The target is the HAF family extracellular repeat from Kibdelosporangium aridum.

Target sequence: MITGTVQQGSVSYAVRWERNGSITKLDALPGGQSAEGTEINDTGMIVGWSLDAGGESRPVRWAADGSVTDLGVLRGHVWGYAEAVSNNGMAVGRSIGTNVRGVRWSR

Starting minibinder sequence: EKRLILLFDGDSYVREKWEQRSKHRTKVTLYAVDKDGNEILLAKFHIRHPGEKLTEKEKREYLEIAAKILKAFFPDKLRIIRR

The two are predicted to dock like this:
């Protein structure tokens, strides 16, 4: 299974490839203009980032049905990126503000 | 068997860069390179594969799918040639 990003100018589109060869665009968060899929696990869960309506990068998870979840950042932080996901659904990544912290998100 | 050649926006060749990120994860990046050598990012894909390393056959299979994705996003700019 494959996830990733197609770049059209300044806009990034997160995608998933279905086993039947079809392409699915993964929805950004409501109002978000760009998103990126960064890792996929064996159950089809994808993590990455999406802009929100305010233009801030949010760490996100896409379920196998395509639904998007904002994973959140540490209190006082501004941006986040989910970078890896385990087969049981635990994600890890970064939360960014005046400092940068590694973060784990439970399934 | 036939080679896959991708042209973007006329005569810019699409190149791929393969980076194995871990035992079962490989990243492929697709760029157009124009006549002046400028690179234009087209796509980045993260592949989770069952083997410990992608074979050349598997890479060709993934590039066939990537070509379809790029054609869907760039229908008037991407030309796919098989020789």
């Amino acid at each position: 299974m494959i996830t990733g990003t197609v770049q059209q100018g300044s806009v990034s589109y997160a995608v998933r490839w279905e086993r039947n060869g079809s392409i699915t665009k993964l929805d950004a968060l409501p109002g978000g203009q760009s998103a990126e899929g960064t890792e996929i696990n064996d159950t089809g869960m994808i993590v990455g980032w999406s802009l929100d309506a305010g233009g801030e990068s949010r760490p996100v998870r896409w379920a196998a049905d395509g639904s998007v979840t904002d994973l959140g950042v540490l209190r006082g932080h501004v941006w986040g990126y989910a970078e890896a996901v385990s087969n049981n659904g635990m994600a890890v990544g970064r939360s960014i503000g005046t400092n940068v912290r590694g973060v784990r998100w439970s399934r | 068997e036939k080679r896959l050649i991708l042209l973007f926006d006329g005569d810019s060749y699409v190149r791929e860069k393969w980076e194995q990120r871990s035992k079962h994860r490989t990243k492929v990046t697709l760029y157009a390179v124009d006549k002046d050598g400028n690179e234009i990012l087209l796509a980045k894909f993260h592949i989770r594969h069952p083997g410990e390393k992608l074979t050349e056959k598997e890479k060709r299979e993934y590039l066939e799918i990537a070509a379809k994705i790029l054609k869907a996003f760039f229908p008037d700019k991407l030309r796919i040639i098989r020789r």

All structures and binding outcomes here are predictions from modeled target–binder complexes, not measurements.

## Design 1

The starting binder is the initial reference, the best design so far. How do its replacements A43G, in strand 4, and K53R, in a loop, affect binding?

Result: The pair is predicted to improve binding and is carried forward. A43 rested against target V6, whereas G43 only grazes T5, V6 and Q7. Binder L70 now reaches V6, perhaps using the vacated space, while binder F45 loses target V15. Position 53 makes no lasting contact either way, but neither replacement can be credited alone.

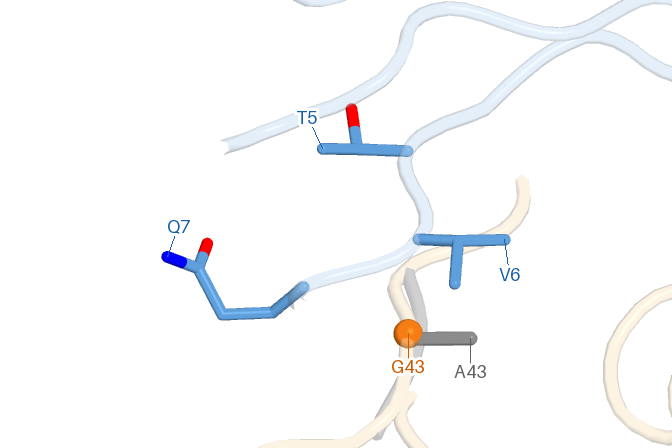
A43G beside target T5, V6 and Q7, with the old side chain gray, the new one orange and target residues blue. Here and below, any dashes link polar atoms that lie close in one sampled model; some don't hold up in repeat predictions, and the text doesn't count them.

## Design 2

What follows from R48N in strand 4 with F74L in a loop?

Result: This is a poorer predicted binder. N48 trades arginine's salt bridge to target D42 and its packing along I40–D42 for hydrogen bonds. L74 still meets target V6 and Q8, but binder F73 loses its backbone hydrogen bond to Q8. Either replacement could be responsible.

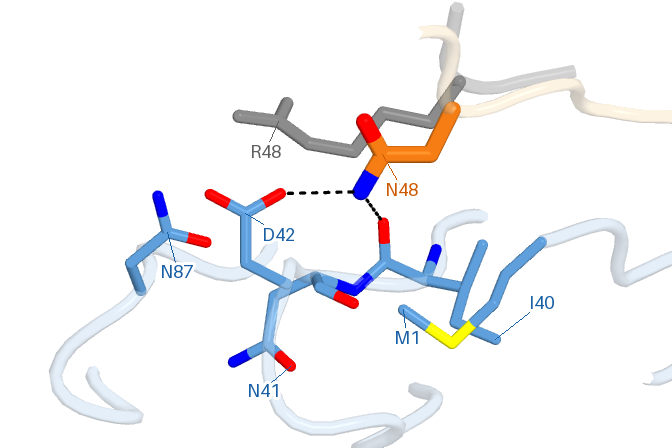
R48N near target M1, I40, N41 and D42.

## Design 3

What does R48I do alone?

Result: It is predicted to impair binding greatly. Isoleucine keeps the backbone bond to target M1 and contact with I40 and N41 but loses D42, and binder F45 leaves target V6. A stiff side chain branching near the backbone may suit this polar patch poorly.

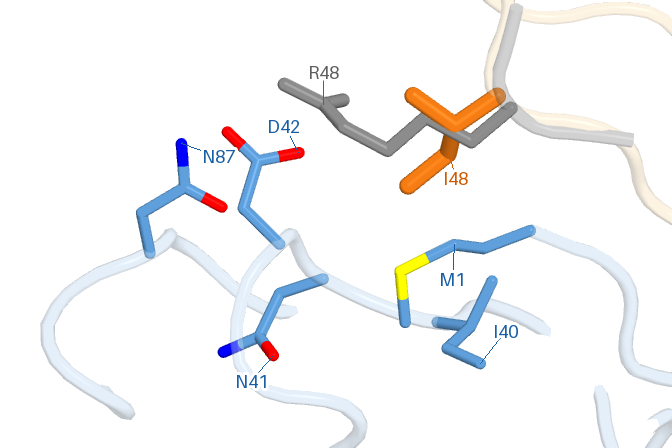
R48I near target M1, I40, N41 and D42.

## Design 4

How does the binder fare with R25L in strand 3 and I69A in the helix?

Result: It becomes a much poorer predicted binder. L25 still touches target E39 but cannot form arginine's salt bridge. A69 keeps target I23 but loses W17, as does binder K68. Reduced hydrophobic cover is a plausible cause, though the lost charge pair may contribute.

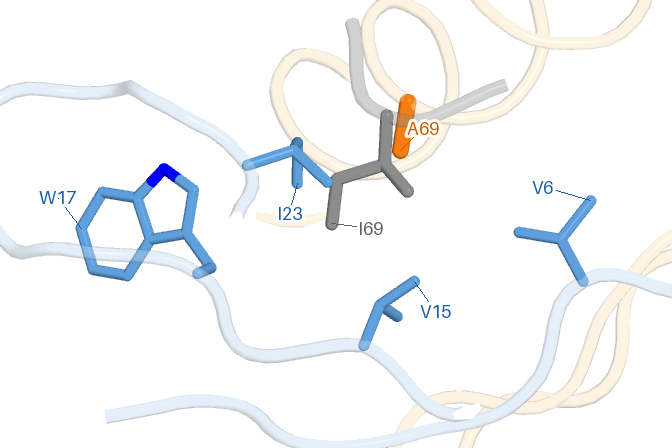
I69A facing target V15, W17 and I23.

## Design 5

What about swapping isoleucine for its isomer, with I69L?

Result: The swap is predicted to impair binding severely. Leucine retains target I23 but exchanges W17 for V15. Since size and hydrophobicity hardly change, isoleucine's particular shape probably matters for reaching the tryptophan.

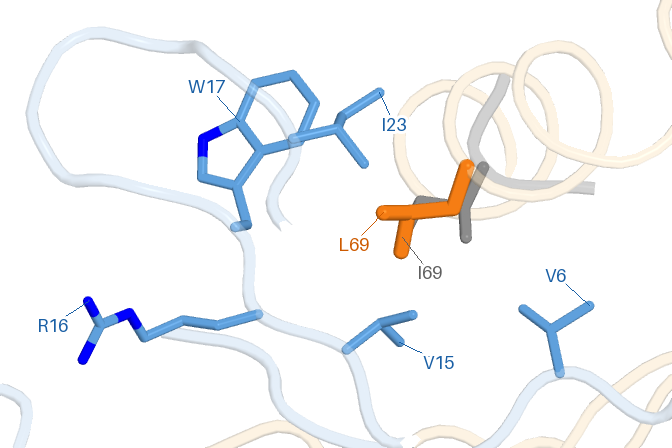
I69L facing target V15, W17 and I23.

## Design 6

What is the effect of I47F in strand 4?

Result: It gives a better predicted binder, which becomes the reference. Both side chains lie against target I2, but the broader ring may cover it more effectively. Contacts also shift elsewhere: binder F73 gains target K25, binder F45 leaves I2, and binder R48 loses M1 and N41, now pairing with target E39.

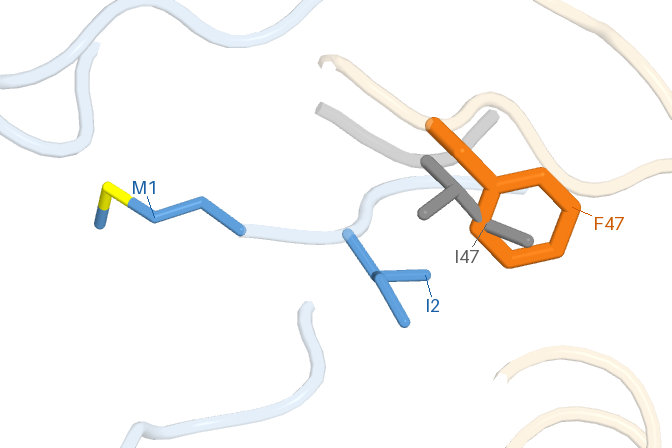
I47F beside target M1 and I2.

## Design 7

Does the loop replacement H24G matter?

Result: Predicted binding is essentially unchanged, so the reference stays. Neither residue has a persistent target contact, which probably explains the tolerance.

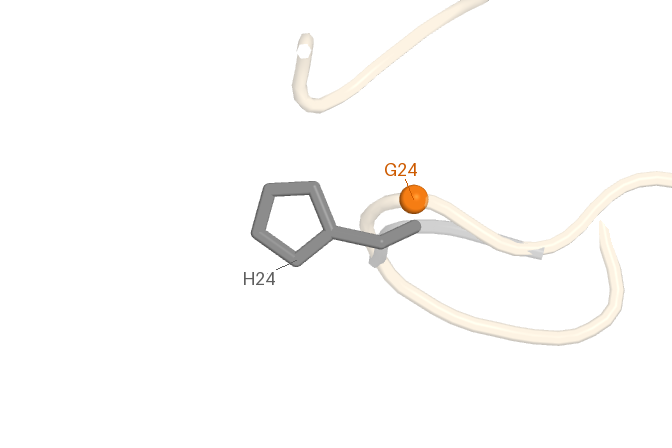
H24G, with no target residue near enough to draw.

## Design 8

What happens with I65F in the helix?

Result: This design is a far poorer predicted binder. Phenylalanine touches target I2 and W17 just as isoleucine did, so the contacts do not explain the loss. The ring may be too bulky for the space between them.

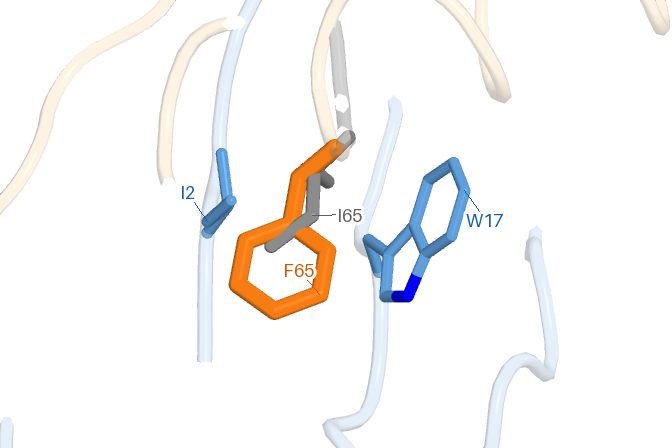
I65F with target I2 and W17.

## Design 9

How do K44E and R48H, both in strand 4, change binding?

Result: Together they are predicted to make little difference and are not kept. E44 preserves the backbone bond to target T5 but turns a salt bridge with E36 into a like-charge encounter. H48 gives up arginine's links to target E39 and V85 and only brushes D42. Neither salt bridge appears essential here.

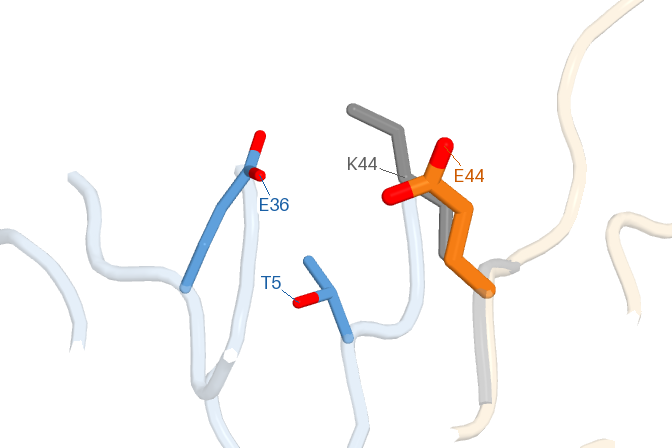
K44E near target T5 and E36.

## Design 10

What comes of K68Y in the helix?

Result: It is a comparable predicted binder, and K68 stays. Tyrosine keeps lysine's contact with target W17, adds I23 and hydrogen-bonds to the G21 backbone. Extra contacts need not bring a predicted gain.

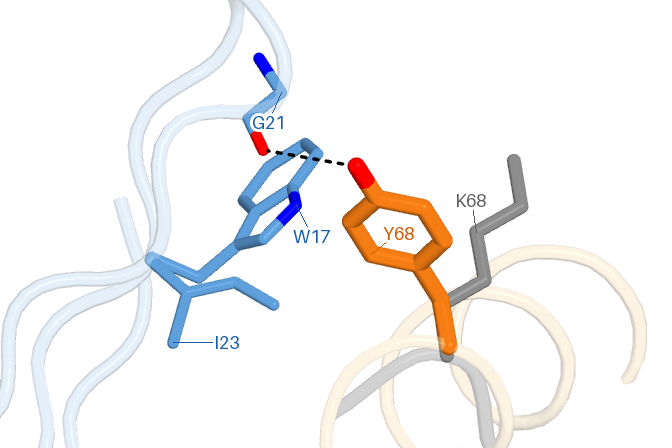
K68Y near target W17, G21 and I23.

## Design 11

How does K44Q perform?

Result: Predicted binding holds roughly level, and the replacement is set aside. The backbone bond to target T5 persists, while the salt bridge to E36 becomes a hydrogen bond. Backbone pairing seems more important here than charge.

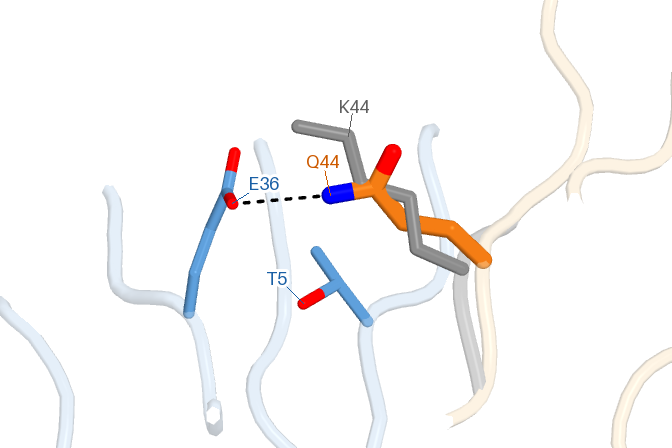
K44Q near target T5 and E36.

## Design 12

What does F73M do in the helix?

Result: It is predicted to impair binding sharply. Phenylalanine spans target V6, Q8, Y13, V15 and K25. Methionine retains only V6, Y13 and the backbone bond to Q8, suggesting that a slender chain cannot fill a site suited to a broad ring.

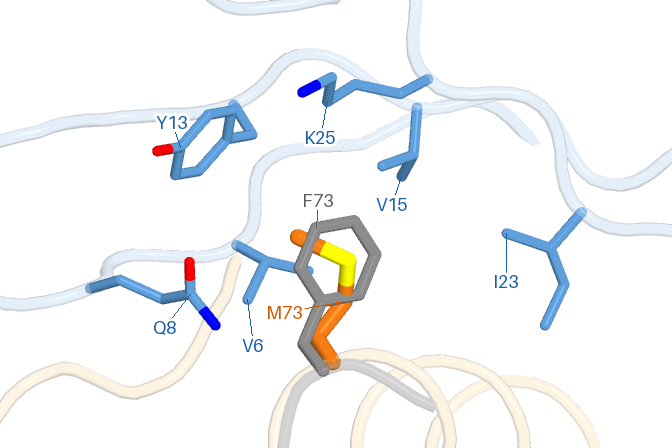
F73M among target V6, Q8, Y13, V15 and K25.

## Design 13

What if the helix carries both I65F and I69F?

Result: The outcome is a much poorer predicted binder. The isoleucines covered target I2, W17 and I23, but the new complex is too uncertain for contacts to be assigned. Crowding is plausible, though I65F was already damaging alone.

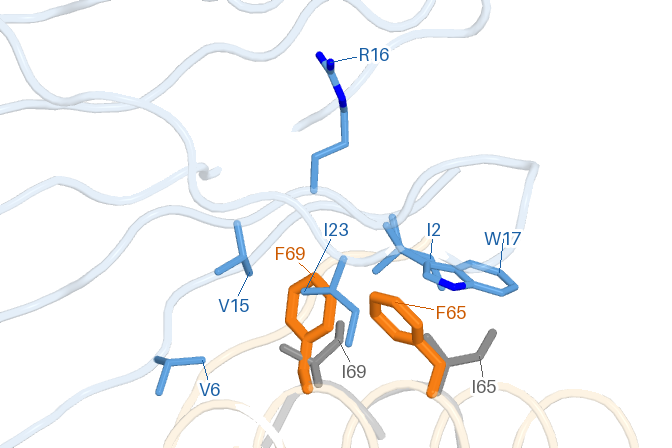
I69F and I65F with target I2, W17 and I23.

## Design 14

Where do R25H and the strand 4 replacement H46Q lead?

Result: They yield a similar predicted binder, leaving the reference in place. H25 hydrogen-bonds to target E39 instead of forming a salt bridge, and loses the E83 backbone. Q46 keeps backbone pairing with target T3 and lies against T3 and T38, without histidine's hydrogen bond to T38. Binder R48 regains target M1 and N41 and meets I40, possibly compensating.

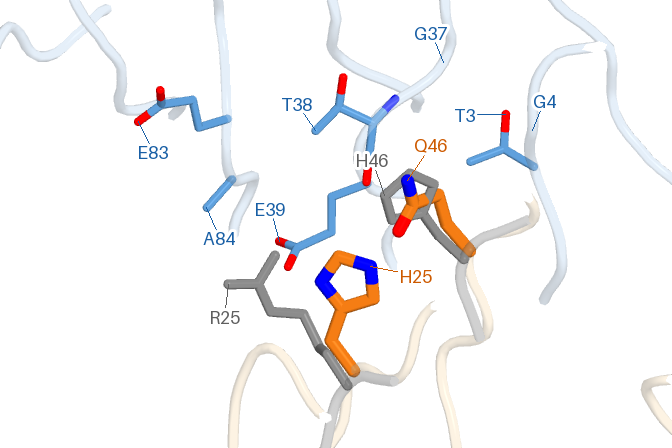
H46Q and R25H near target T3, T38, E39 and E83.

## Design 15

What does adding a hydroxyl through F45Y in strand 4 do?

Result: Binding is predicted to be greatly impaired. F45 sits loosely beside target T3–V6 and V15, while Y45 leans against I2. The contacts offer no clear cause, but a polar hydroxyl may be hard to accommodate in these largely nonpolar surroundings.

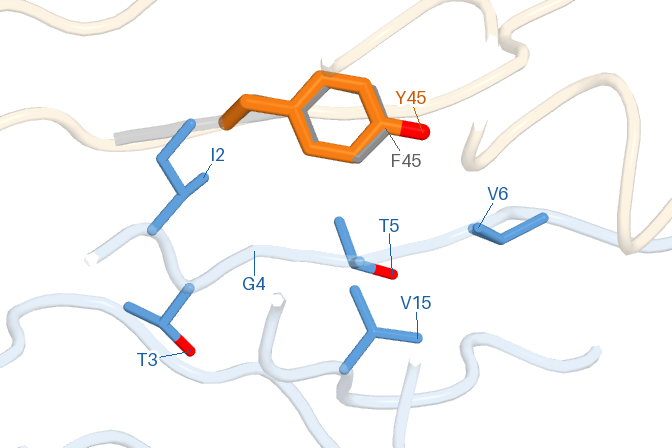
F45Y near target I2, T3, V6 and V15.

## Design 16

How does K44Q fare alongside F73N?

Result: The combination is a far poorer predicted binder. Q44 keeps its backbone bond to target T5 but loses E36. Small, polar N73 retains only target V6, which binder F74 loses. Because K44Q alone was neutral, removing the ring is the likely cause.

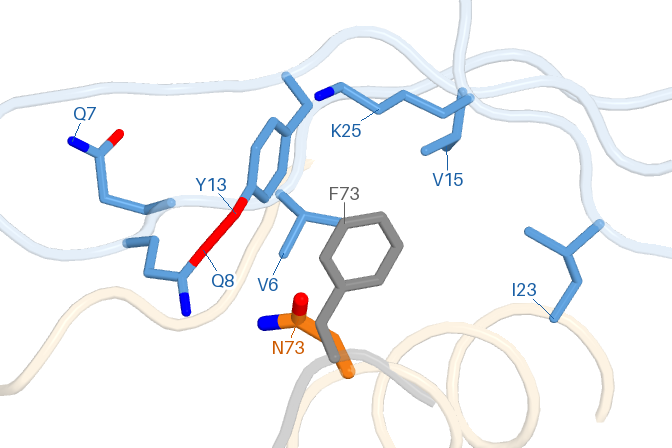
F73N among target V6, Q8, Y13, V15 and K25.

## Design 17

What is the outcome of L42Y in strand 4?

Result: It is predicted to impair binding. Both residues make the same backbone hydrogen bond with target Q7, so the contacts leave the decline unexplained.

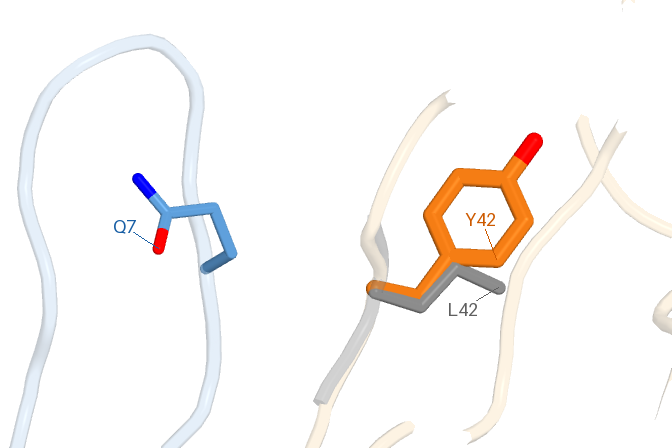
L42Y beside target Q7.

## Design 18

What happens when strand 4 receives L41N and R48L?

Result: This is about as good a predicted binder as the reference, which is retained. N41 barely reaches target Q7, where leucine made firm contact. L48 abandons target E39 and V85 for a backbone bond to M1 and packing against M1 and I40–D42. Position 48 apparently can manage without a charge.

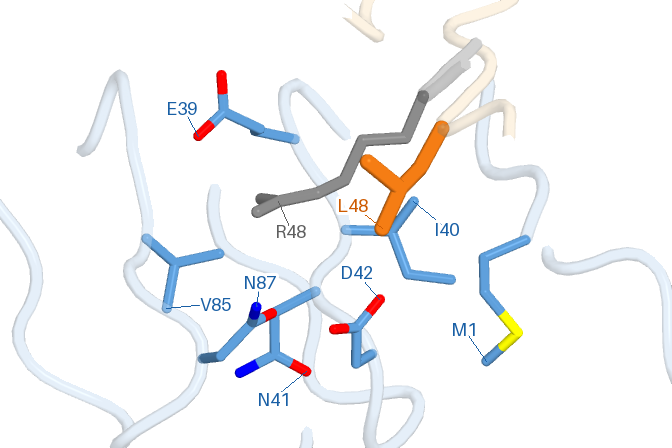
R48L near target M1, E39, I40, N41, D42 and V85.

## Design 19

What results from R48I with I69E?

Result: The pair is predicted to impair binding heavily, and no reliable binding arrangement emerges. R48 had engaged target E39 and V85, and I69 had covered W17 and I23. A charge facing that hydrophobic patch is probably costly, but R48I was also damaging in an earlier reference.

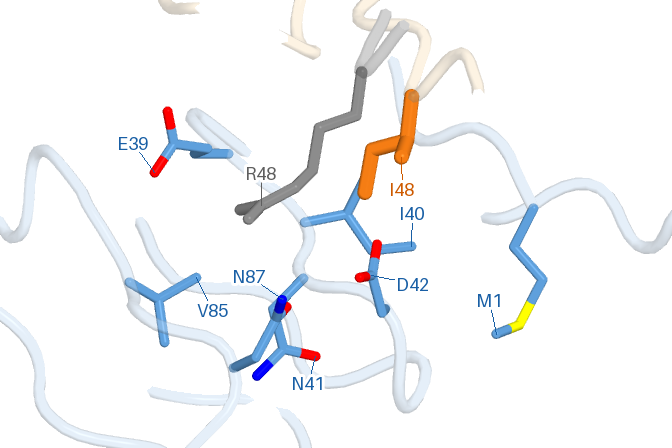
R48I near target M1, E39, D42 and V85.

## The overall best

Design 6, carrying A43G, I47F and K53R, is a much better predicted binder than the start, and its interface is modeled with confidence.

Final sequence: EKRLILLFDGDSYVREKWEQRSKHRTKVTLYAVDKDGNEILLGKFHFRHPGERLTEKEKREYLEIAAKILKAFFPDKLRIIRR

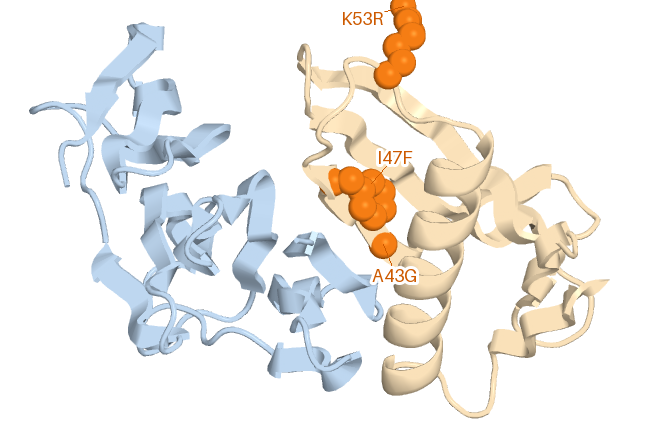
The final complex, with the target pale blue, the binder pale orange and side chains that differ from the start as orange spheres.

## What this target wants

The predictions favor a binder strand whose backbone pairs with target T3, T5 and Q7 through positions 46, 44 and 42, alongside closely fitted hydrophobic side chains. They favor phenylalanine at 47 against target I2, isoleucines at 65 and 69 against W17, and a broad ring at 73 across V6, Y13 and V15. Binder Y62, L70 and F74 complete this cover. Glycine at 43 may make room, though it is tested only together with K53R.

Binder positions 25, 44, 48 and 68 appear more forgiving, and the salt bridges to target E36 and E39 look dispensable in the combinations tried. The predictions argue against isoleucine at 48, tyrosine at 42 or 45, phenylalanine at 65, even the small step to leucine at 69, and giving up the ring at 73.